The target is a DinB-like domain-containing protein from Bacteria division TA06.

Target sequence: MDPDQVTEKLIDSVRRFLDLVRSLDPHTYRRRVTGQWSTHEITAHLTGWNRLMIEACETIRKGMLPGYFGEIATNMAQVNARLVEEYAGLSQNELCQRTEATLDELLRYASRLPAGDLTRDFGVRVRNEVVVTLLGSLDVLAQDYDHHREQILKMLEHSA

Starting binder sequence: MSEEEIVEELYEVLLEEAENEEERKLLEENRDFVYKVLEKKVRDAMSIMPLYLLFAMAPELKKKVLKKVRKYERSGGEEEADEEEE

The predicted pose of the binder on its target:
């Protein structure tokens, strides 16, 4: 997929996710979806990742692995708890607005990158031969939005 | 993919990342304990992005897992059941 296709995919995935979240009444919005998380915690988690993605991309552009990549591999529950707690006090509508705002920040960041940086090999590797690119990271984020949307839809099916 | 299928795949990736016979044997001889460690990591991931990072950072994860396995063996198989670690 080229950069424009991945960017459009991310926008579409976030839009579909937020359309679903906004459609939920307050009781359903707080109903458990996966593990201990309701739709609120899921949305908070994704919003946090919109912001972390900017930092990750800048670190990759320096030829380095983001420090939290290793933290994620060892301390994911702690990372997730911090993200969820940061937004715990927001209403459903306020959180959706924050998701949009942080997506807009990420998209502005990406639009200002030097030409070709989204696909450029900065020398960052995982599992030996696998190149970590900015574009691949954005694509995984889009997949995460789609994944969580499907979890919420599955919860709704079992509610009916 | 189910959690069980994801854990199985991650275990196989750790075996591929083993640097020598000692590491491979530690992972194989302690498979049940390794599966429990990986099950917790997979549950704690909660989403595709963190899960992707577990696979992407497999060499680092292997080192952390092997450290736990060595402690587990030294303790005679008992002490690590409550490792709510940082």
């Amino acid at each position: 997929m080229d950069p424009d296709q991945v960017t459009e995919k991310l926008i579409d995935s976030v839009r579909r996710f937020l359309d679903l979240v906004r459609s939920l009444d307050p009781h359903t919005y707080r109903r458990r979806v996966t593990g201990q998380w309701s739709t609120h915690e899921i949305t908070a988690h994704l919003t946090g990742w919109n912001r972390l993605m900017i930092e990750a991309c800048e670190t990759i552009r320096k030829g380095m692995l983001p420090g939290y990549f290793g933290e994620i591999a060892t301390n994911m529950a702690q990372v997730n708890a911090r993200l969820v707690e940061e937004y715990a006090g927001l209403s459903q509508n306020e959180l959706c607005q924050r998701t949009e705002a942080t997506l807009d920040e990420l998209l502005r960041y990406a639009s200002r990158l030097p030409a070709g940086d989204l696909t450029r090999d900065f020398g960052v590797r995982v599992r030996n031969e696998v190149v970590v690119t900015l574009l691949g990271s954005l694509d995984v984020l889009a997949q995460d939005y789609d994944h969580h949307r499907e979890q919420i839809l599955k919860m709704l099916e079992h509610s009916a | 993919m189910s959690e069980e299928e994801i854990v199985e795949e991650l275990y196989e990736v750790l075996l591929e990342e083993a640097e020598n016979e000692e590491e491979r044997k530690l992972l194989e001889e302690n498979r049940d304990f390794v599966y429990k460690v990986l099950e917790k990591k997979v549950r704690d991931a909660m989403s595709i992005m963190p899960l992707y990072l577990l696979f992407a950072m497999a060499p680092e994860l292997k080192k952390k897992v092997l450290k736990k396995v060595r402690k587990y063996e030294r303790s005679g198989g008992e002490e690590e059941a409550d490792e709510e670690e940082e």

All structures and binding outcomes described here are computed predictions, not measurements.

## Mutant 1: M57I+L61E

It would seem from the prediction that M57I+L61E leaves affinity for the target lower. Both substitutions lie in binder helix 3, one adding a branch near the backbone and the other a negative charge. Neither the start nor the mutant has a reliable binding pose, so contacts cannot explain the decline. The starting binder remains the working design.

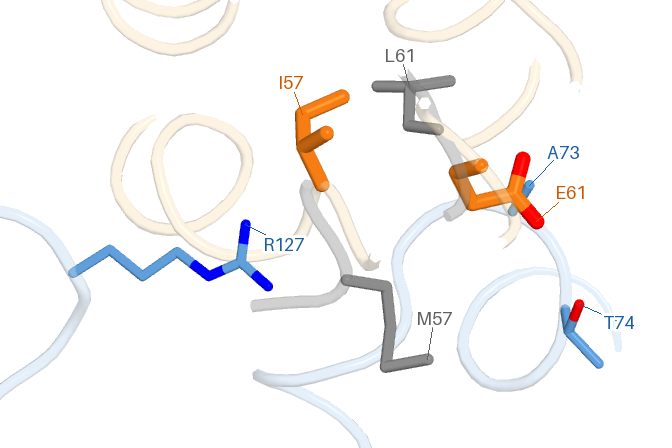
M57I+L61E near target A73, T74 and R127, with the old binder superposed on the new pose, old side chains gray, new ones orange and target residues blue. The close-ups each come from a single predicted structure, whose polar contacts are dashed; the text counts only contacts that most of the models share.

## Mutant 2: L54V+A58S

For L54V+A58S, predicted affinity is down. Valine and serine generally suit a helix less well than leucine and alanine, which might unsettle helix 3, but the placement on the target is still uncertain. The pair is dropped.

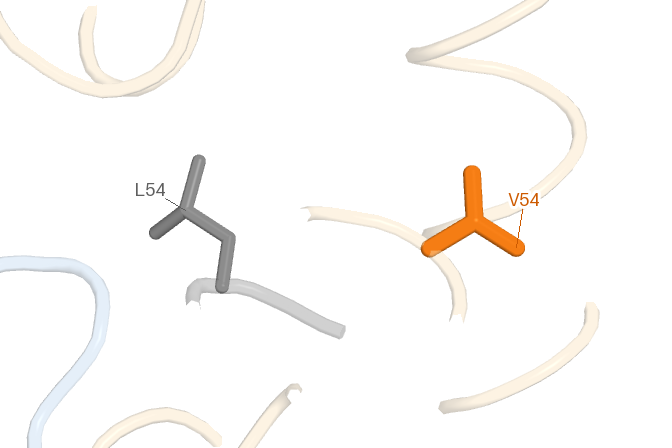
L54V, with the old binder superposed on the new pose and no target residue close enough to draw.

## Mutant 3: M46T+A58E

Applied to this binder, M46T+A58E is predicted to be detrimental to binding. It shortens a hydrophobic side chain in the loop before helix 3 and adds a charge to the helix itself. No dependable pose emerges to show why this hurts, and neither substitution is kept.

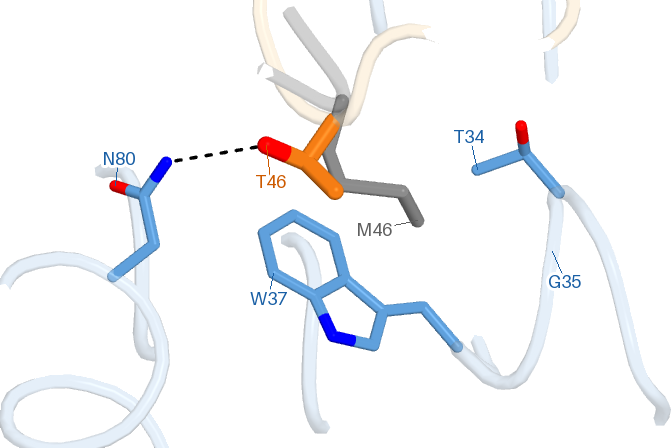
M46T with target T34, G35, W37 and N80.

## Mutant 4: D44V+M49T

D44V+M49T disfavors binding in the model. Branched side chains replace an aspartate in helix 2 and a methionine early in helix 3. The complex is again too uncertain to interpret, and the working design is unchanged.

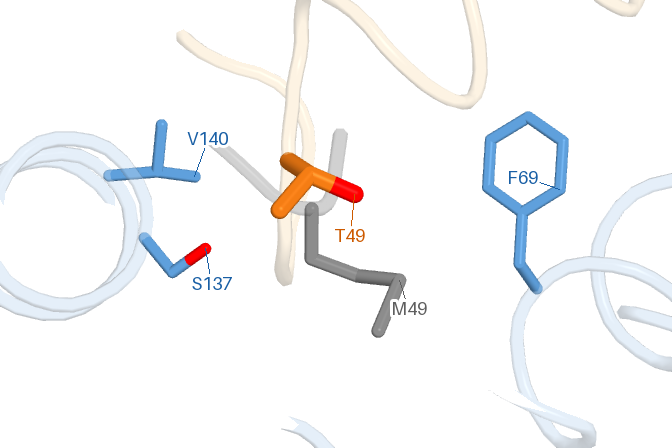
M49T near target F69, S137 and V140, with the old binder superposed on the new pose.

## Mutant 5: P50E

It would seem that P50E leaves predicted affinity far higher. The binder now has a credible pose, in which E50, in the first turn of helix 3, lies against target W49, I72 and M76 and hydrogen-bonds to target N80. Glutamate suits this mixed surface, with a nonpolar stem and a polar tip. Removing proline may matter as much as those contacts, since its ring restricts the backbone. This mutant becomes the working design.

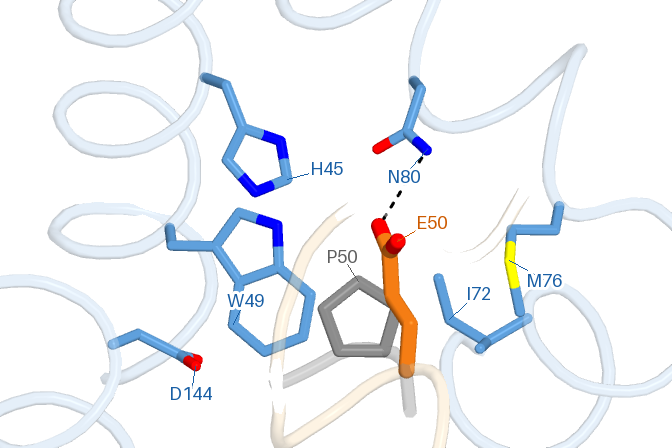
P50E with target H45, W49, I72, M76, N80 and D144.

## Mutant 6: E86Y

For E86Y, predicted affinity is essentially flat. The binder's last residue only grazes target N75 as glutamate and rests against target Q78 as tyrosine. A contact from a probably mobile tail appears to be worth little, and E86 stays.

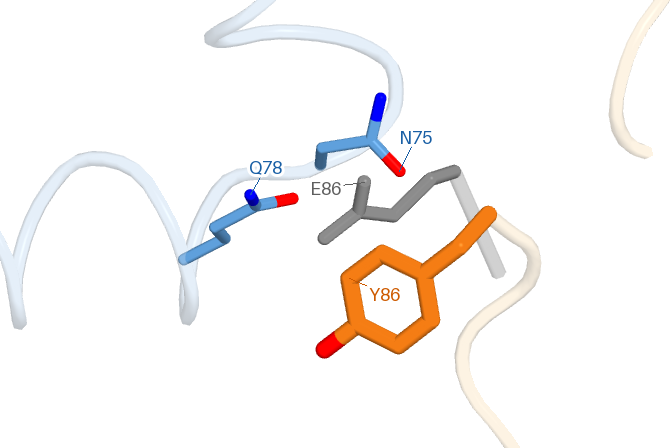
E86Y with target N75 and Q78.

## Mutant 7: L53I+K64H

Applied to the working design, L53I+K64H is predicted to be beneficial for binding. In helix 3, I53 keeps leucine's contacts with target F69 and I72 and adds target Y68, while binder Y52 also comes against F69. H64 meets target T74, as the lysine did. Fuller packing on the aromatic patch may contribute, though the effects of the two substitutions cannot be separated. Both are carried forward.

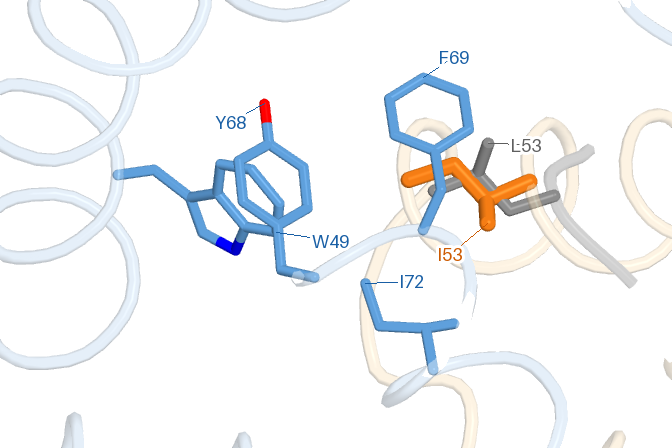
L53I with target W49, Y68, F69 and I72.

## Mutant 8: E50T+F55W

E50T+F55W, within helix 3, disfavors predicted binding. The shorter T50 still reaches target I72 but loses target M76 and the hydrogen bond to target N80. W55 packs against target R127 in place of the backbone hydrogen bond that F55 made to it.

Binder M46 also loses its backbone bond to target H148, and binder I48 leaves target Q143. New salt bridges from binder E16 and E17 to R127, and a backbone bond from binder A45 to N80, apparently do not compensate. The pair is dropped.

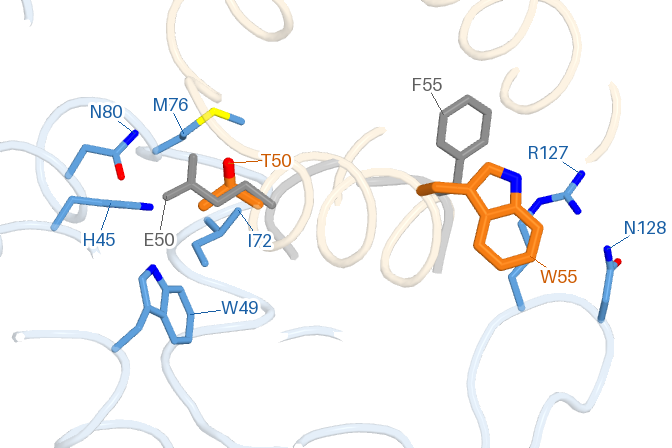
E50T+F55W with target H45, W49, I72, M76, N80, R127 and N128.

## Mutant 9: L61M

It would seem that L61M leaves modelled affinity about where it was. Either side chain at this helix 3 position only brushes target A73, so the exchange probably has little to act on. Binder K41 loses its hydrogen bond to the backbone of target T74 at no evident cost. L61 is retained.

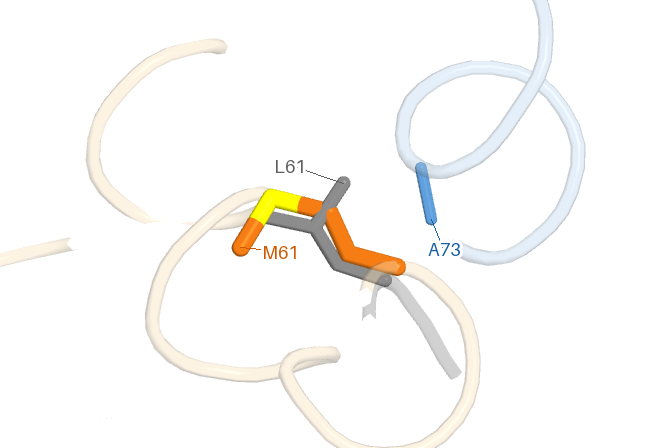
L61M with target A73.

## Mutant 10: E83N

For E83N, predicted affinity is roughly level. This tail position makes no persistent target contact, charged or neutral. Binder P59 slips away from target R127, which suggests that this contact is dispensable. The working design keeps E83.

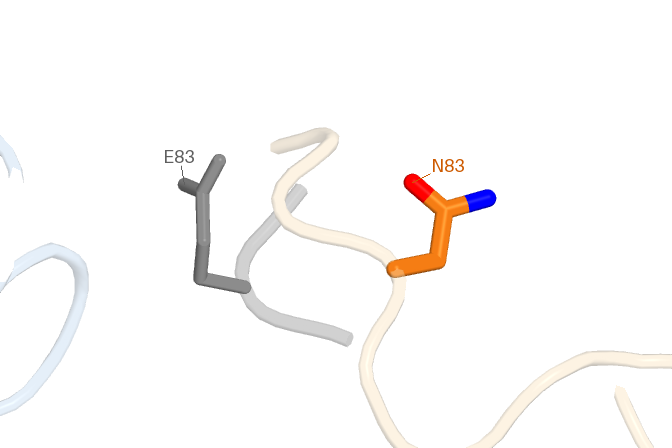
E83N, with the old binder superposed on the new pose and no target residue close enough to draw.

## Mutant 11: E50G+I53L

Applied to this binder, E50G+I53L is predicted to be about neutral for binding. G50 only skims target I72 and M76 and gives up the hydrogen bond to target N80. L53 covers target Y68, F69 and I72, so reaching Y68 does not require isoleucine.

Nearby, binder A45 gains a backbone bond to N80, while binder D44 and S47 meet target A77 and H45, respectively. These may offset the missing glutamate, and the tolerance of glycine hints that P50E helped largely by removing proline. Neither substitution is adopted.

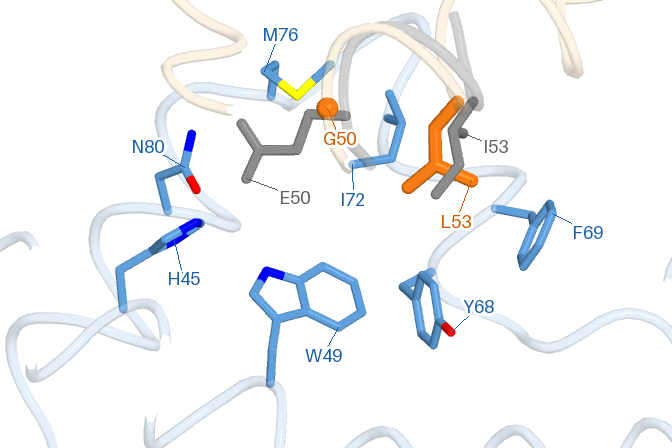
E50G+I53L with target H45, W49, Y68, F69, I72, M76 and N80.

## Mutant 12: V13Y+F55M

V13Y+F55M disfavors binding in the prediction. Y13, in helix 1, lies against target R127 as valine did, but M55 hardly reaches that arginine and lacks the backbone hydrogen bond of F55. Binder E16 gains a salt bridge to R127 while E17 loses its packing there. Binder D44 loses its backbone bond to target N80, and binder Y52 leaves target F69. The scattered losses suggest a shifted binder, and the pair is discarded.

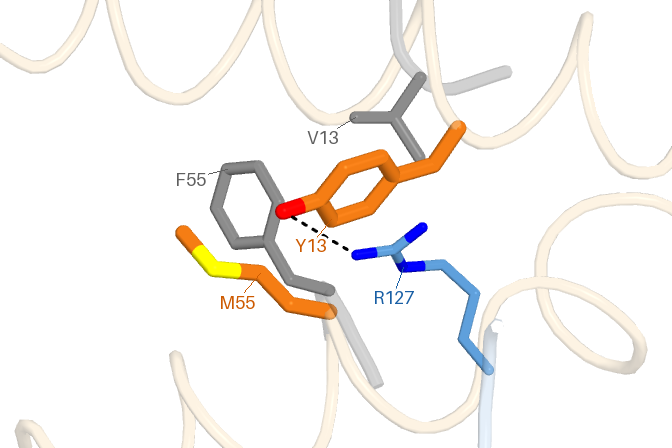
V13Y+F55M with target R127.

## Mutant 13: K41R+A56R

It would seem that K41R+A56R leaves computed affinity lower. In helix 2, R41 trades lysine's hydrogen bond to the target T74 backbone for glancing contact with target A73, T74 and M76. In helix 3, R56 retains alanine's packing on target V126 and its backbone-to-backbone bond with target R127, but neighboring binder F55 loses its own bond to R127.

A bulky positive side chain may be unwelcome beside that arginine. Salt bridges to it from binder E16 and E17 again accompany a decline, and neither substitution is kept.

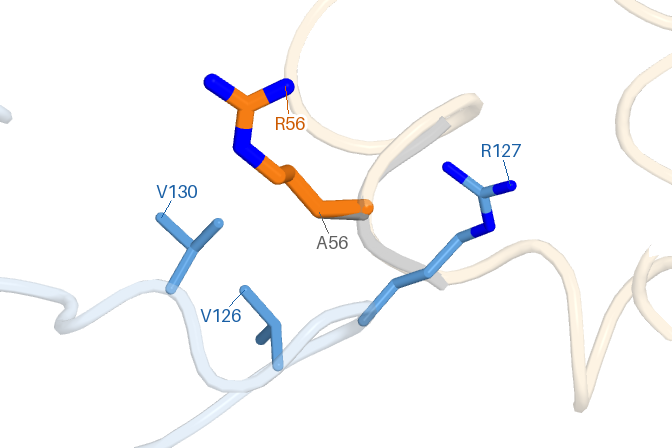
A56R with target V126, R127 and V130.

## Mutant 14: M46K+M49N

For M46K+M49N, predicted affinity is up. In the loop, K46 gives up target T34 but keeps the packing on target W37 and N80 and the backbone bond to target H148. N49, in helix 3, gives up target W49 but keeps target V140 and the backbone bond to target D144.

Binder S47 newly packs against D144. Polar residues may seat this turn better around the aspartate, though the contacts alone do not clearly explain the gain. Both substitutions enter the working design.

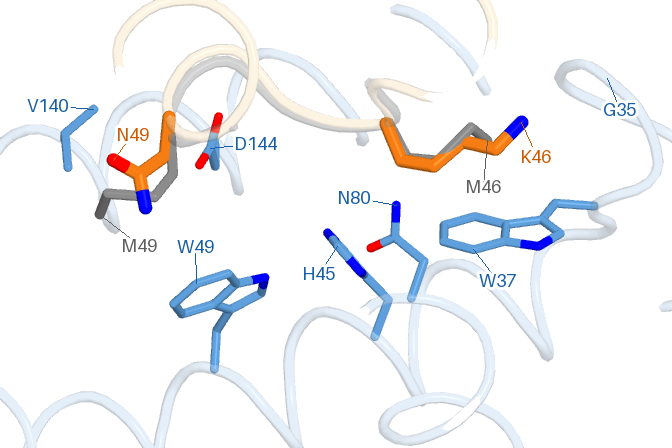
M46K+M49N with target G35, W37, H45, W49, N80, V140 and D144.

## Mutant 15: E16K+E17A

Applied to the working design, E16K+E17A is predicted to be strongly detrimental to binding. In helix 1, E17 packs against target R127 and E16 lightly touches it, whereas neither replacement holds any target contact. Binder P59 also leaves R127. Replacing an acidic patch with a positive one probably repels the arginine, although the loss cannot be assigned to either substitution. Both glutamates stay.

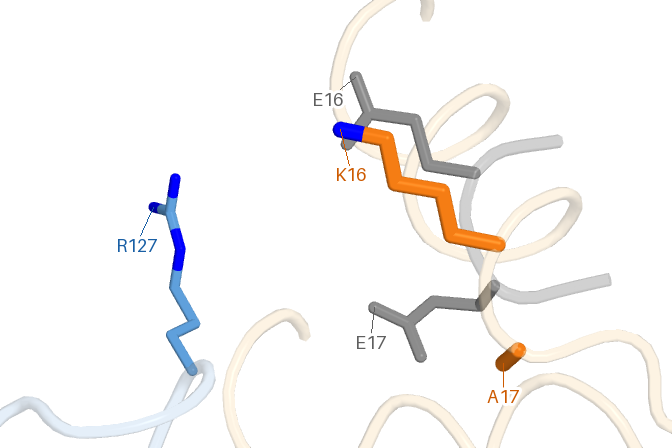
E16K+E17A with target R127.

## Mutant 16: K41N+H64V

K41N+H64V favors binding in the model. N41 lacks lysine's hydrogen bond to the target T74 backbone and only grazes target M76. V64 takes over histidine's packing on T74, whose methyl group may suit a small nonpolar partner. Binder I48 gains target V140, while binder E50 loses target I72. These modest changes do not clearly account for the improvement. Both substitutions are carried forward.

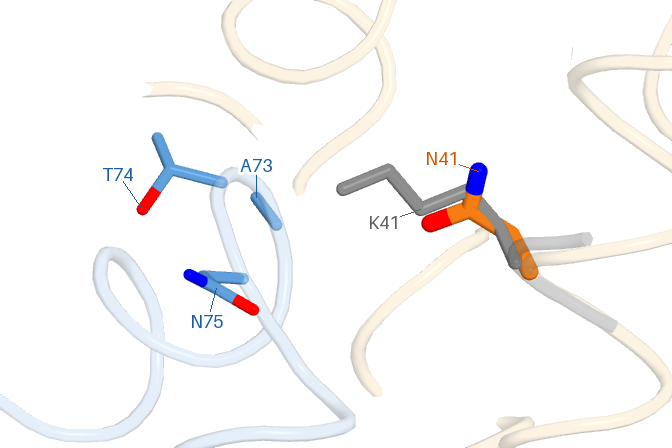
K41N with target A73, T74 and N75.

## Mutant 17: K46M+E84Y

It would seem that K46M+E84Y leaves predicted affinity much as it was. M46 regains target T34 and preserves the other contacts of the lysine. In the tail, Y84 packs against target N75 and A77, which glutamate only brushed. The added packing brings no evident benefit, and the working design is unchanged.

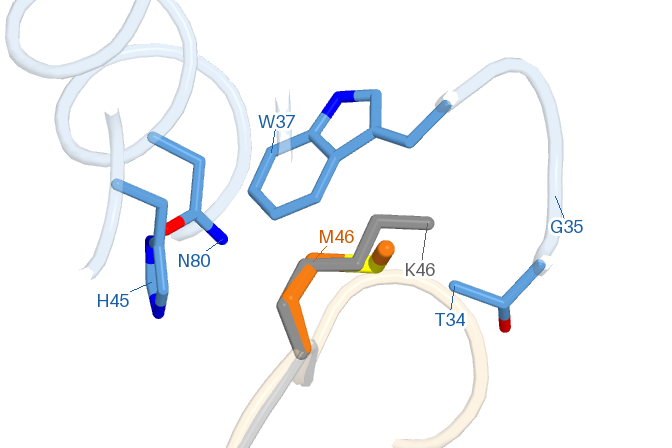
K46M with target T34, G35, W37, H45 and N80.

## The final design

The best design is mutant 16, which differs from the start by K41N+M46K+M49N+P50E+L53I+K64V. It has a confidently modelled interface and is predicted to bind far better than the starting binder.

Final binder sequence: MSEEEIVEELYEVLLEEAENEEERKLLEENRDFVYKVLEKNVRDAKSINELYILFAMAPELKKVVLKKVRKYERSGGEEEADEEEE

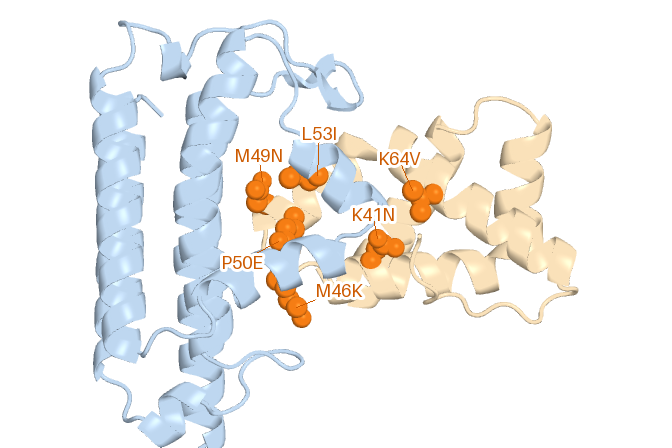
The final complex, with the target pale blue, the binder pale orange and side chains that differ from the start as orange spheres.

## What the target wants

The predictions favor an interface built on binder helix 3 and the turn leading into it. The backbones of binder D44 and K46 bond to target N80 and H148, while binder S47 and the backbones of I48 and N49 bond to target D144. Position 46 accepts a long side chain, lysine or methionine, against target W37. Position 50 is best kept free of proline: glutamate is favored, although glycine is tolerated alongside I53L.

Hydrophobic side chains are favored along the helix. Binder I48 meets target V140, Q143 and H147; binder Y52, I53 and M57 cover the patch formed by target L65, Y68, F69 and I72; and binder L54 and V64 rest on target M76 and T74, respectively.

Around target R127, the predictions favor acidic residues at binder positions 16 and 17, with F55 and a small A56 supplying backbone hydrogen bonds. Every mutant that loses the F55 bond fares worse, even with new salt bridges, though each carries two substitutions. Added positive charge near R127 is best avoided, and extra aromatic packing from the binder's tail offers no predicted gain.